Nanobody variants against bacterial MsrA

The target was the bacterial peptide methionine sulfoxide reductase MsrA: MNKTEKAVFGGGCFWCTEAIFKRVKGVVSVTPGYAGGEVPHPTYEQVCRGTTGHAEVIEVEYDPQVVSYADLLQVFWYAHDPTTLDRQGNDIGKQYRSIILYASEEQKKQAEASLKNADQSGMFQKPIVTRVEKLEAFFPAEDYHMDYFANNPDQPYCRAVISPKVQHFLRDHMDVLKESD

The starting nanobody, numbered sequentially along its chain, was: EVQLVESGGGLVQPGGSLRLSCAASGFTFGYRDVIGWVRRAPGKGEELVARLFPYVGDTSYADSVKGRFTISADISKNTAYLQMNSLRVEDTAVYYCAKGDIAHYGDDNYFDYWGQGTLVTVSS

Modelled complex:
């Protein structure tokens, strides 16, 4: 069909990261899921208990002629706080950790370089704690997680947590966004 | 292990007040947590009397208790509360603290952890 590539990131609640990355020019689709742990085919409830080792992640399918892996890594740094171990704000637990899961040696090299540059740039007041790990398996989340923010804008978490993050990103990073309509 | 321990129940006269506490352990309150108070009166089913999203602050109440009960949380103590004022005989029940995840907001049975309950008796 089209010549697309895939990238896997964890940066807190996957509803939040899905909502942001869906808006990025060159992104074809975003799939919330689980990766980075050892339990196969986990459920949302198992991951929330903290017994699987998995992070909440997104799998980003993108057109490399429009957006590069390096560009997606920049969006990643803008989209979440990479300085907090095993949490994102008040979403507390290993499932919310900052993680880049690489699928190739080229992705690994780019992720490590991007992390070093972000850490040295002064954009964060604390050291970056993001893990750069090999992607072993990606498990898509349950269907009700797909496009969750778009389908549930009035839900209390979506109103109080997701919407402000998305609005902040839209204001500050218009240059990476898909054109409206 | 997630645990919820209720306290503060007892005997009170009509028109009186009680404050129930729900001490949580095995997790720390976060953005995605939903806390509820569910009561079971003798010979009756369960009634969700109050619900709170501790960090986002969203609350709701059953019509039977609206204006009389207030749910709240102290995040630093990892504890939720139910302030019960203007108590009536029909408020007599075992009150359970329950916890769920906001992902199941609006679903039946979206509480997956329950306390053991505390008895509230309202009588002259």

All structures and binding outcomes here were predicted from modeled complexes, not measured.

The V56L/D101Y change was predicted to be neutral for binding. In the binder's CDR2, Val56 had rested on target Ala160, and leucine lay against Pro156 and Tyr157 of the same helix. In CDR3, Asp101 had touched and hydrogen-bonded to target Tyr44, whereas tyrosine met Cys48. The backbone of binder Ala103 gained a hydrogen bond to target Tyr148. The exchanges apparently balanced, and the starting sequence remained the working design.

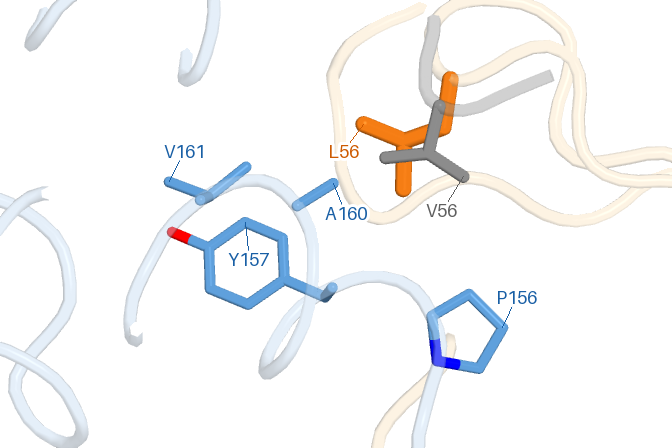
V56L beside target Pro156, Tyr157, Ala160 and Val161, with the old side chain gray, the new one orange and target residues blue. The close-ups each come from a single predicted structure, whose polar contacts are dashed; a bond that most other predictions lack is treated as absent in the text.

The Y31H/I102L variant was dropped, with binding predicted to be worse. Binder Tyr31 had hydrogen-bonded to target Asn90 and touched Asp91, Tyr157 and Val161, while binder Ile102 had sat against target Trp15, Gln155 and Tyr157. The mutant could not be placed reliably on the target, so there were no new contacts to explain the loss or assign it to either mutation.

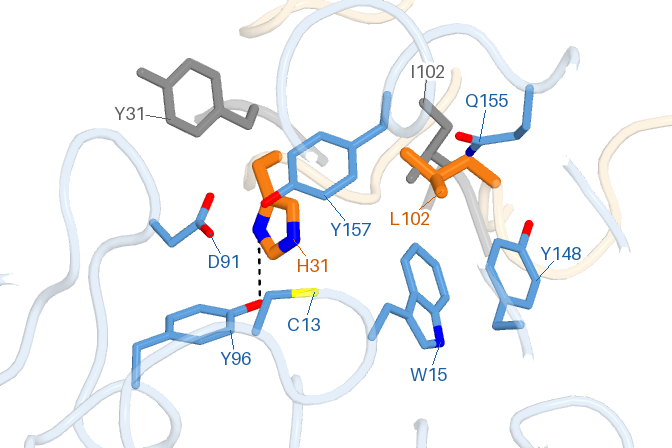
Y31H/I102L among target residues including Trp15, Asp91, Gln155 and Tyr157.

Adding G30I/R32H to the binder was expected to make binding no different. In CDR1, Gly30 had only grazed target Asn90, and isoleucine reached target Ile92. Histidine kept Arg32's contacts with target Trp15 and Tyr157 and its hydrogen bond to Tyr44, but lost the Asp91 contact and the salt bridge to Glu56. Binder Ala103 again bonded to target Tyr148. These gains may have offset the lost charge pair, and neither mutation was kept.

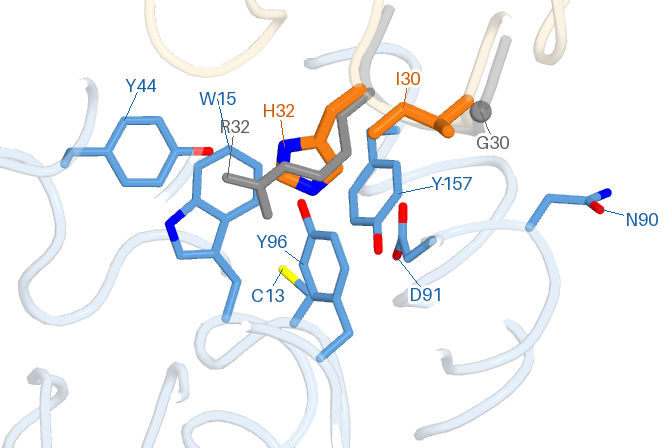
G30I/R32H with target residues including Trp15, Tyr44, Asn90 and Tyr157.

Taken alone, the R32L variant was predicted to bind about as tightly as the working design, which stayed unchanged. Of arginine's target partners, leucine retained only Tyr157, and binder His104 lost its hydrogen bond to target Glu45. In return, binder Phe53, Tyr55 and Ala103 picked up target Tyr157, Val161 and Tyr148, respectively. The salt bridge seemed dispensable in this background, perhaps because neighboring loops compensated.

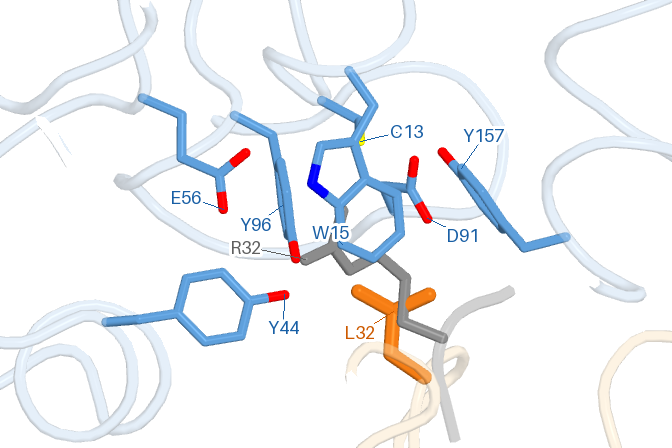
R32L near target Trp15, Tyr44, Glu56, Asp91 and Tyr157.

The F29P/Y55F change was neutral for modeled binding and was not carried forward. Binder Phe29 had made no lasting contact, and proline merely brushed target Asn90 and Ile92. Removing the hydroxyl of binder Tyr55 cost its hydrogen bond to target Asn90, although the ring stayed against that residue. The bond between binder Ala103 and target Tyr148 appeared here too and may have covered the loss.

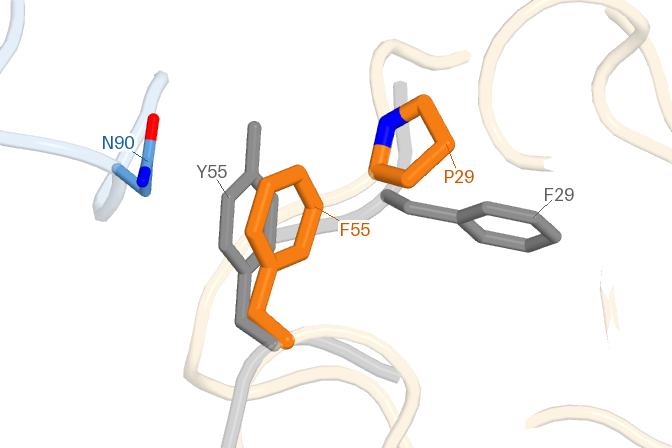
F29P/Y55F shown with target Asn90.

The G30I/Y31N variant was a keeper, predicted to bind better, and became the working design. Binder residue 30 went from grazing target Asn90 to grazing Ile92 and Tyr96. Binder Asn31 still lay against target Asn90 and Tyr157, but lacked tyrosine's hydrogen bonding to Asn90 and its reach to Asp91 and Val161. These sparser contacts did not explain the improvement, and neither mutation was tested alone.

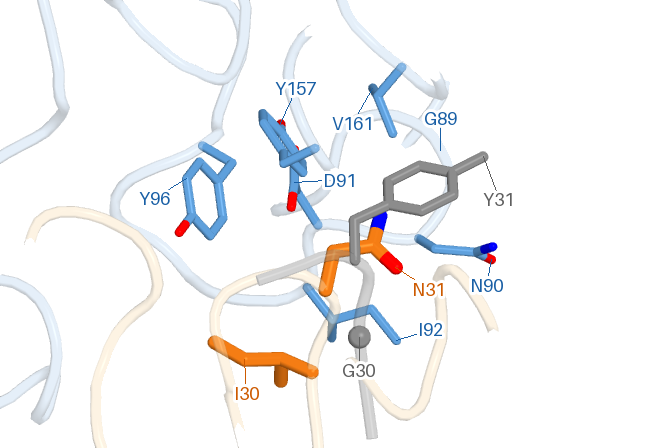
G30I/Y31N with target Asn90, Asp91, Ile92, Tyr96, Tyr157 and Val161.

Adding R32G/I102A was expected to make binding far weaker. In the new working design, Arg32 touched target Cys13, Trp15 and Tyr96, hydrogen-bonded to Tyr44 and paired with Glu56. Binder Ile102 lay against target Trp15 and Tyr157, with its backbone bonded to Tyr148 and Gln155. No dependable complex emerged for the mutant. Trimming both side chains at once probably removed too much of the surface that met these aromatic residues.

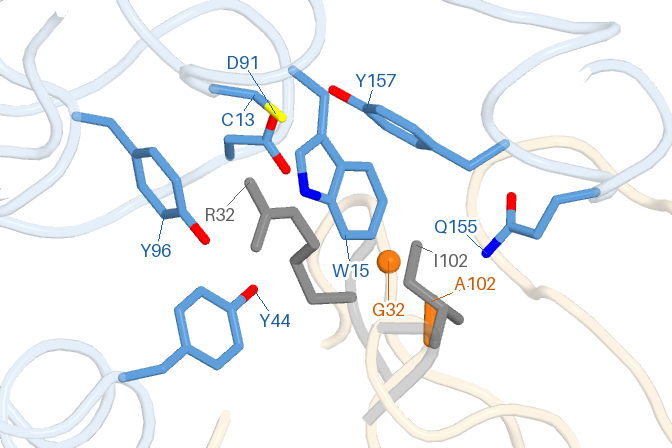
R32G/I102A among target Cys13, Trp15, Tyr44, Tyr96 and Tyr157.

The R51Y/H104Y variant was predicted to bind far less tightly than the working design. Binder Arg51 had no persistent target partner, whereas His104 had hydrogen-bonded to target Glu45 and Tyr144 and leaned on the latter's ring. The mutant's position on the target was uncertain. A larger ring at 104 may have fitted poorly, or Arg51 may have supported the binder's own loops, but the pair could not separate these possibilities.

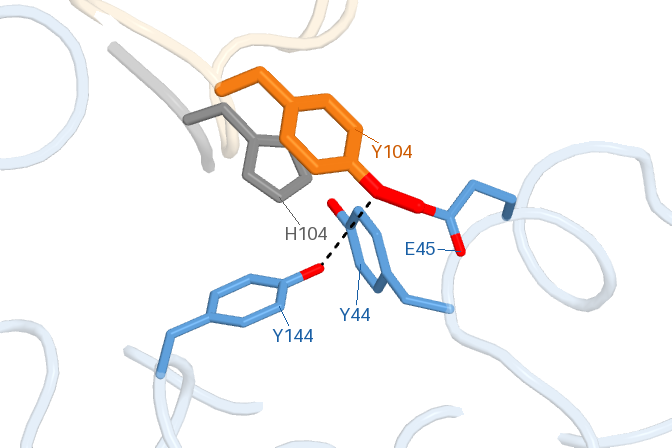
H104Y beside target Tyr44, Glu45 and Tyr144.

The A103P change hurt predicted binding severely. Binder Ala103 had nestled against target Trp15 and Tyr44, with a backbone hydrogen bond to Tyr148, and the mutant yielded no trustworthy bound arrangement. Proline lacks an amide hydrogen and restricts backbone angles, so it plausibly disrupted that bond or the shape of CDR3. As a single mutation, it showed that position 103 was itself sensitive.

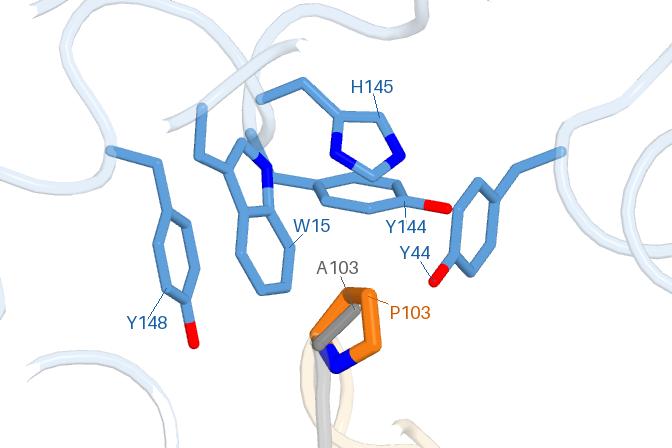
A103P with target Trp15, Tyr44, Tyr144, His145 and Tyr148.

The R32K/A103Y variant was discarded, as its computed binding was far worse. The contacts of binder Arg32 and Ala103 around target Trp15 and Tyr44 gave way to a model too uncertain to interpret. Lysine preserved the positive charge, and position 32 had earlier tolerated histidine and leucine. Crowding by tyrosine in alanine's place therefore seemed the likelier cause, although that mutation was not isolated.

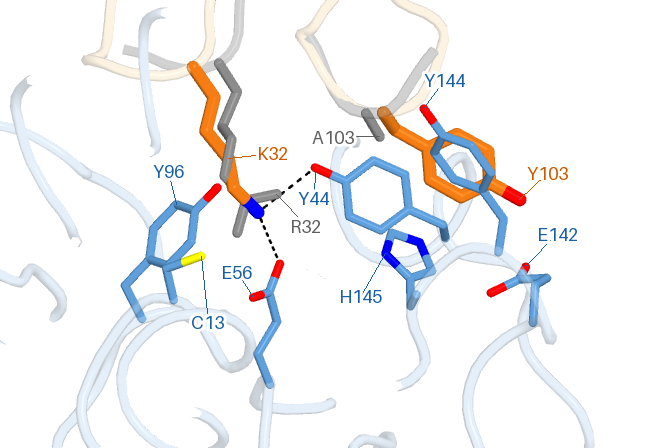
R32K/A103Y near target residues including Tyr44, Glu56, Tyr144 and His145.

Adding Y55F/H104Y was expected to make binding weaker. Binder Phe55 lay against target Asn90 as tyrosine had, and binder Tyr104 reproduced histidine's hydrogen bonds to target Glu45 and Tyr144. Binder Ile102 even added packing against target Gln155, so the contacts did not account for the decline. Y55F had appeared in a neutral pair and H104Y in an unfavorable one, which tentatively pointed to position 104.

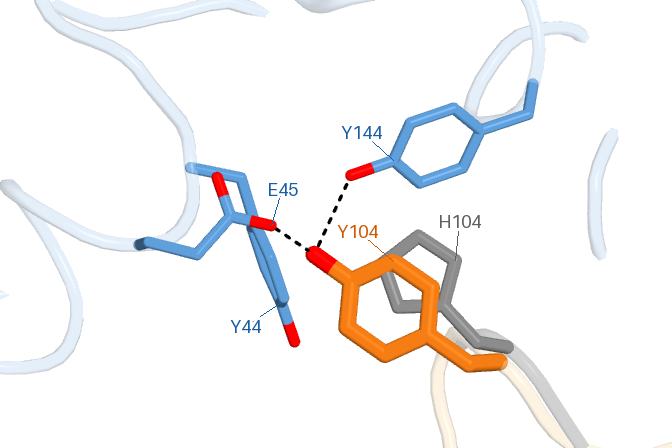
H104Y shown with target Tyr44, Glu45 and Tyr144.

The F53L/Y105P variant was modeled as binding less tightly than the working design. Binder Phe53 had rested on target Pro156, but leucine only skimmed Pro156 and Tyr157. Binder Tyr105 had covered target Gln155 and Pro156, whereas proline met Tyr144. Binder Ile102 also lost its backbone bond to target Gln155, and new CDR1 contacts with target Asp91 and Tyr96 did not make up the difference. Aromatic rings stack well on proline, so stripping them from around Pro156 was a plausible cause.

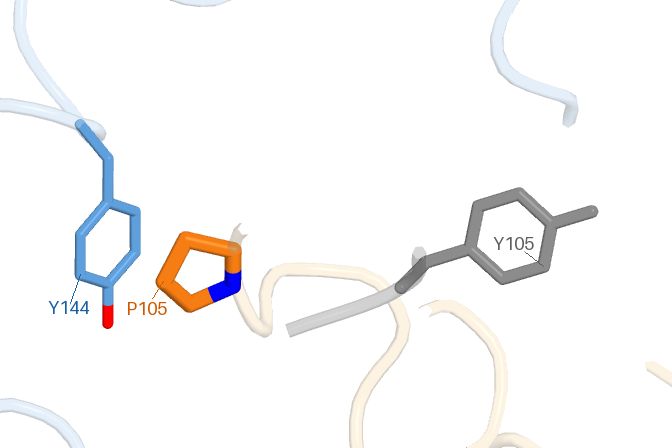
Y105P beside target Tyr144, with the old binder laid onto the new pose.

The Y55F/I102T change was neutral for predicted binding and was not kept. Binder residue 55 stayed against target Asn90. Threonine preserved Ile102's contacts with target Trp15 and Tyr157 and its backbone bond to Gln155, lost the backbone bond to Tyr148, and added packing and hydrogen bonding with Gln155. Binder Asn31 also reached target Val161. Threonine branches like isoleucine, which may have let it fill the same site while its hydroxyl suited the polar edge.

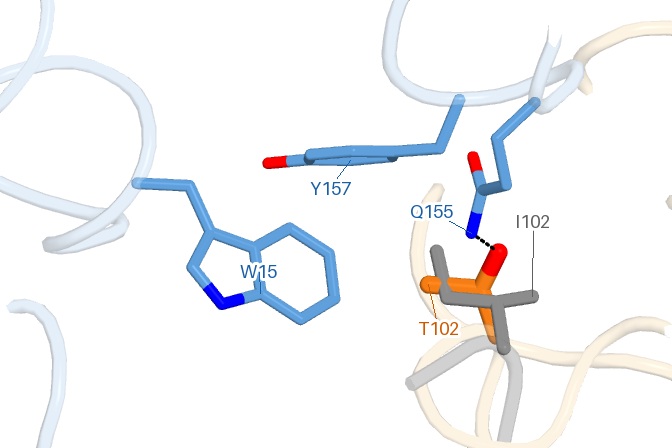
I102T among target Trp15, Gln155 and Tyr157.

The D101W/A103W variant was dropped, with far worse predicted binding. Binder Asp101 and Ala103 had both sat against target Tyr44, the aspartate also hydrogen-bonding to it, and the mutant settled into no credible complex. Position 101 had accepted tyrosine in a neutral pair, while every replacement of Ala103 had accompanied a large loss. That suggested, without proving, that position 103 had no room for tryptophan.

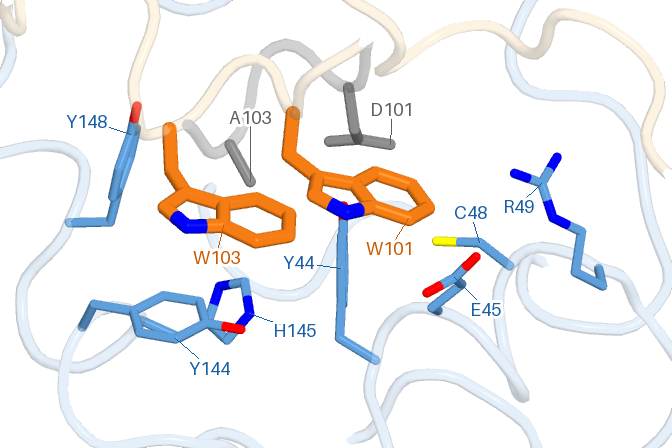
D101W/A103W with target residues including Tyr44, Cys48, Tyr144 and Tyr148.

Adding Y55N was expected to make binding far tighter, and it joined G30I/Y31N in the working design. Binder Tyr55 had simply leaned on target Asn90, whereas asparagine made a backbone hydrogen bond to Asn90 and a hydrogen bond to Asp91. CDR1 rearranged as well. Binder Asn31 left target Asn90 and Tyr157 to touch Asp91 and bond to the Ile92 backbone, binder Ile30 reached target Cys48, and binder Arg32 left target Trp15. The short amide probably matched this polar target loop better than either aromatic ring had.

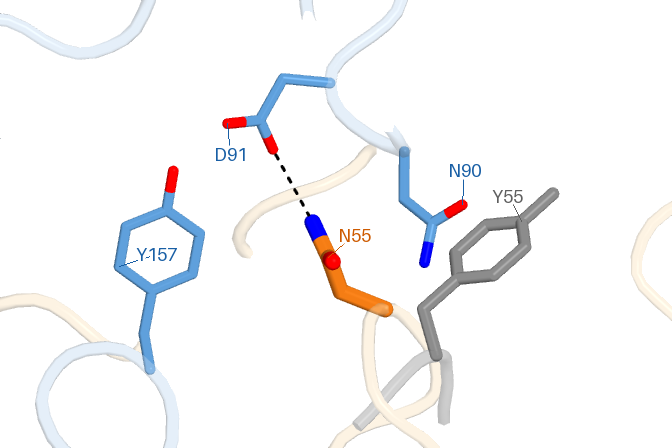
Y55N beside target Asn90, Asp91 and Tyr157.

The R32I/F53W variant was predicted to bind less tightly than this working design. Binder Arg32 had by now formed a salt bridge with target Asp91 and a hydrogen bond to Tyr96, while isoleucine lay against Tyr44 and Cys48. Binder residue 53 moved from target Tyr157 to Pro156. Binder Asp33 gained a salt bridge to target Arg49, but binder Asn31 traded its bond to target Ile92 for one to Asp91, and binder Asn55 lost its bond to target Asn90. Either mutation could have unsettled the network around that loop.

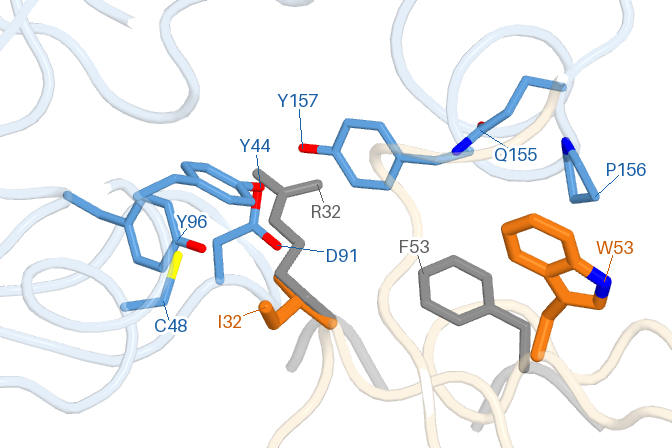
R32I/F53W among target Tyr44, Cys48, Asp91, Tyr96, Pro156 and Tyr157.

The N31Q/I102Y change hurt modeled binding badly. Binder Asn31 had engaged target Asp91 and Ile92, but the longer glutamine found no stable partner. Tyrosine kept Ile102's contact with target Trp15 and its backbone bond to Gln155, yet lay against Tyr157 in place of Gln155 and Pro156. Binder Arg32 and Phe53 both left target Tyr157, and binder Asn55 lost its bond to target Asn90. Extra length at 31, extra bulk at 102, or both may have displaced the neighboring residues.

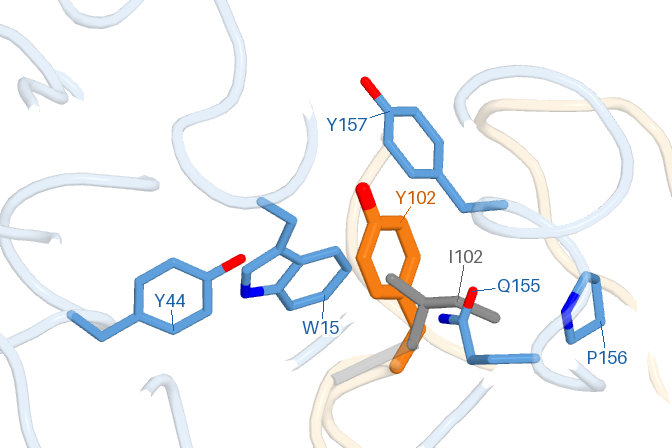
I102Y with target Trp15, Tyr44, Gln155, Pro156 and Tyr157.

Taken alone, the N31I variant was predicted to bind less tightly than the working design. Isoleucine kept Asn31's contact with target Asp91 and added Asn90, and binder Arg32 regained target Trp15. However, the hydrocarbon side chain could not hydrogen-bond to the backbone of target Ile92. In this background, that bond appeared to be worth more than the added packing.

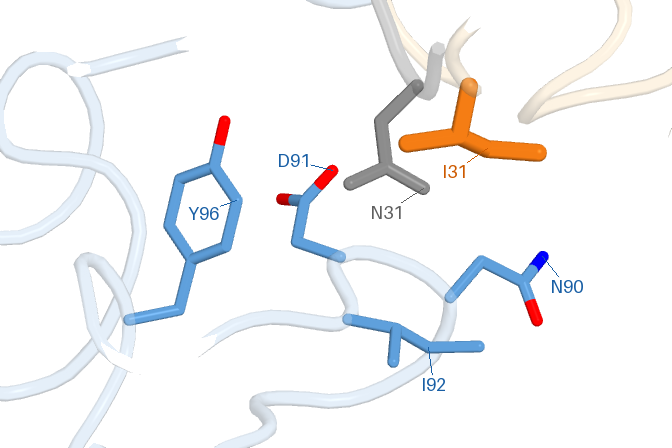
N31I beside target Asn90, Asp91, Ile92 and Tyr96.

The best design overall carried G30I/Y31N/Y55N and was predicted to bind far better than the start, with moderate confidence in its modeled interface. Its sequence was: EVQLVESGGGLVQPGGSLRLSCAASGFTFINRDVIGWVRRAPGKGEELVARLFPNVGDTSYADSVKGRFTISADISKNTAYLQMNSLRVEDTAVYYCAKGDIAHYGDDNYFDYWGQGTLVTVSS

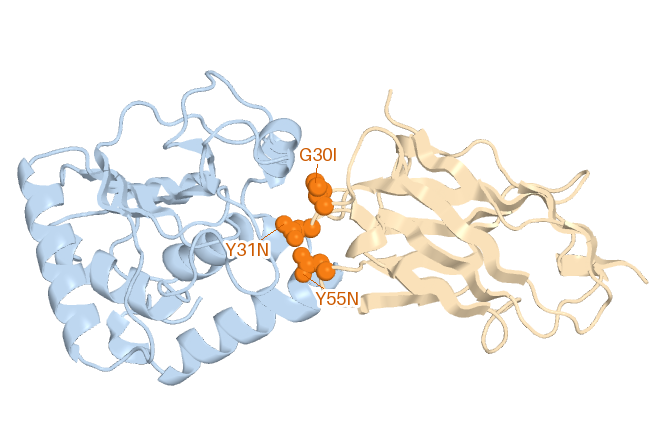
The whole final complex, with the target pale blue, the binder pale orange and the side chains that differ from the start as orange spheres.

Against MsrA, the predictions favored short polar side chains facing the target loop from Asn90 to Ile92. Asparagine at binder position 55 gave the clearest gain, and with it in place, asparagine at 31 outperformed isoleucine. Binder Arg32 paired with target Asp91 in the final complex, although it had been replaceable in the starting design. Binder Ile30 touched target Cys48, but its separate contribution remained unknown.

Along the target's helices, the predictions favored a branched residue of modest size at binder position 102, isoleucine or threonine, against target Trp15 and Gln155. They also favored alanine at 103 against target Trp15 and Tyr44, with its backbone free to bond to Tyr148. Paired mutations gave more tentative support to histidine at 104 beside target Tyr144, and to phenylalanine at 53 and tyrosine at 105 along target Gln155 to Tyr157. The predictions argued against proline at binder position 103 and, less directly, against large aromatic rings at 102 to 104 or trimming 32 and 102 together.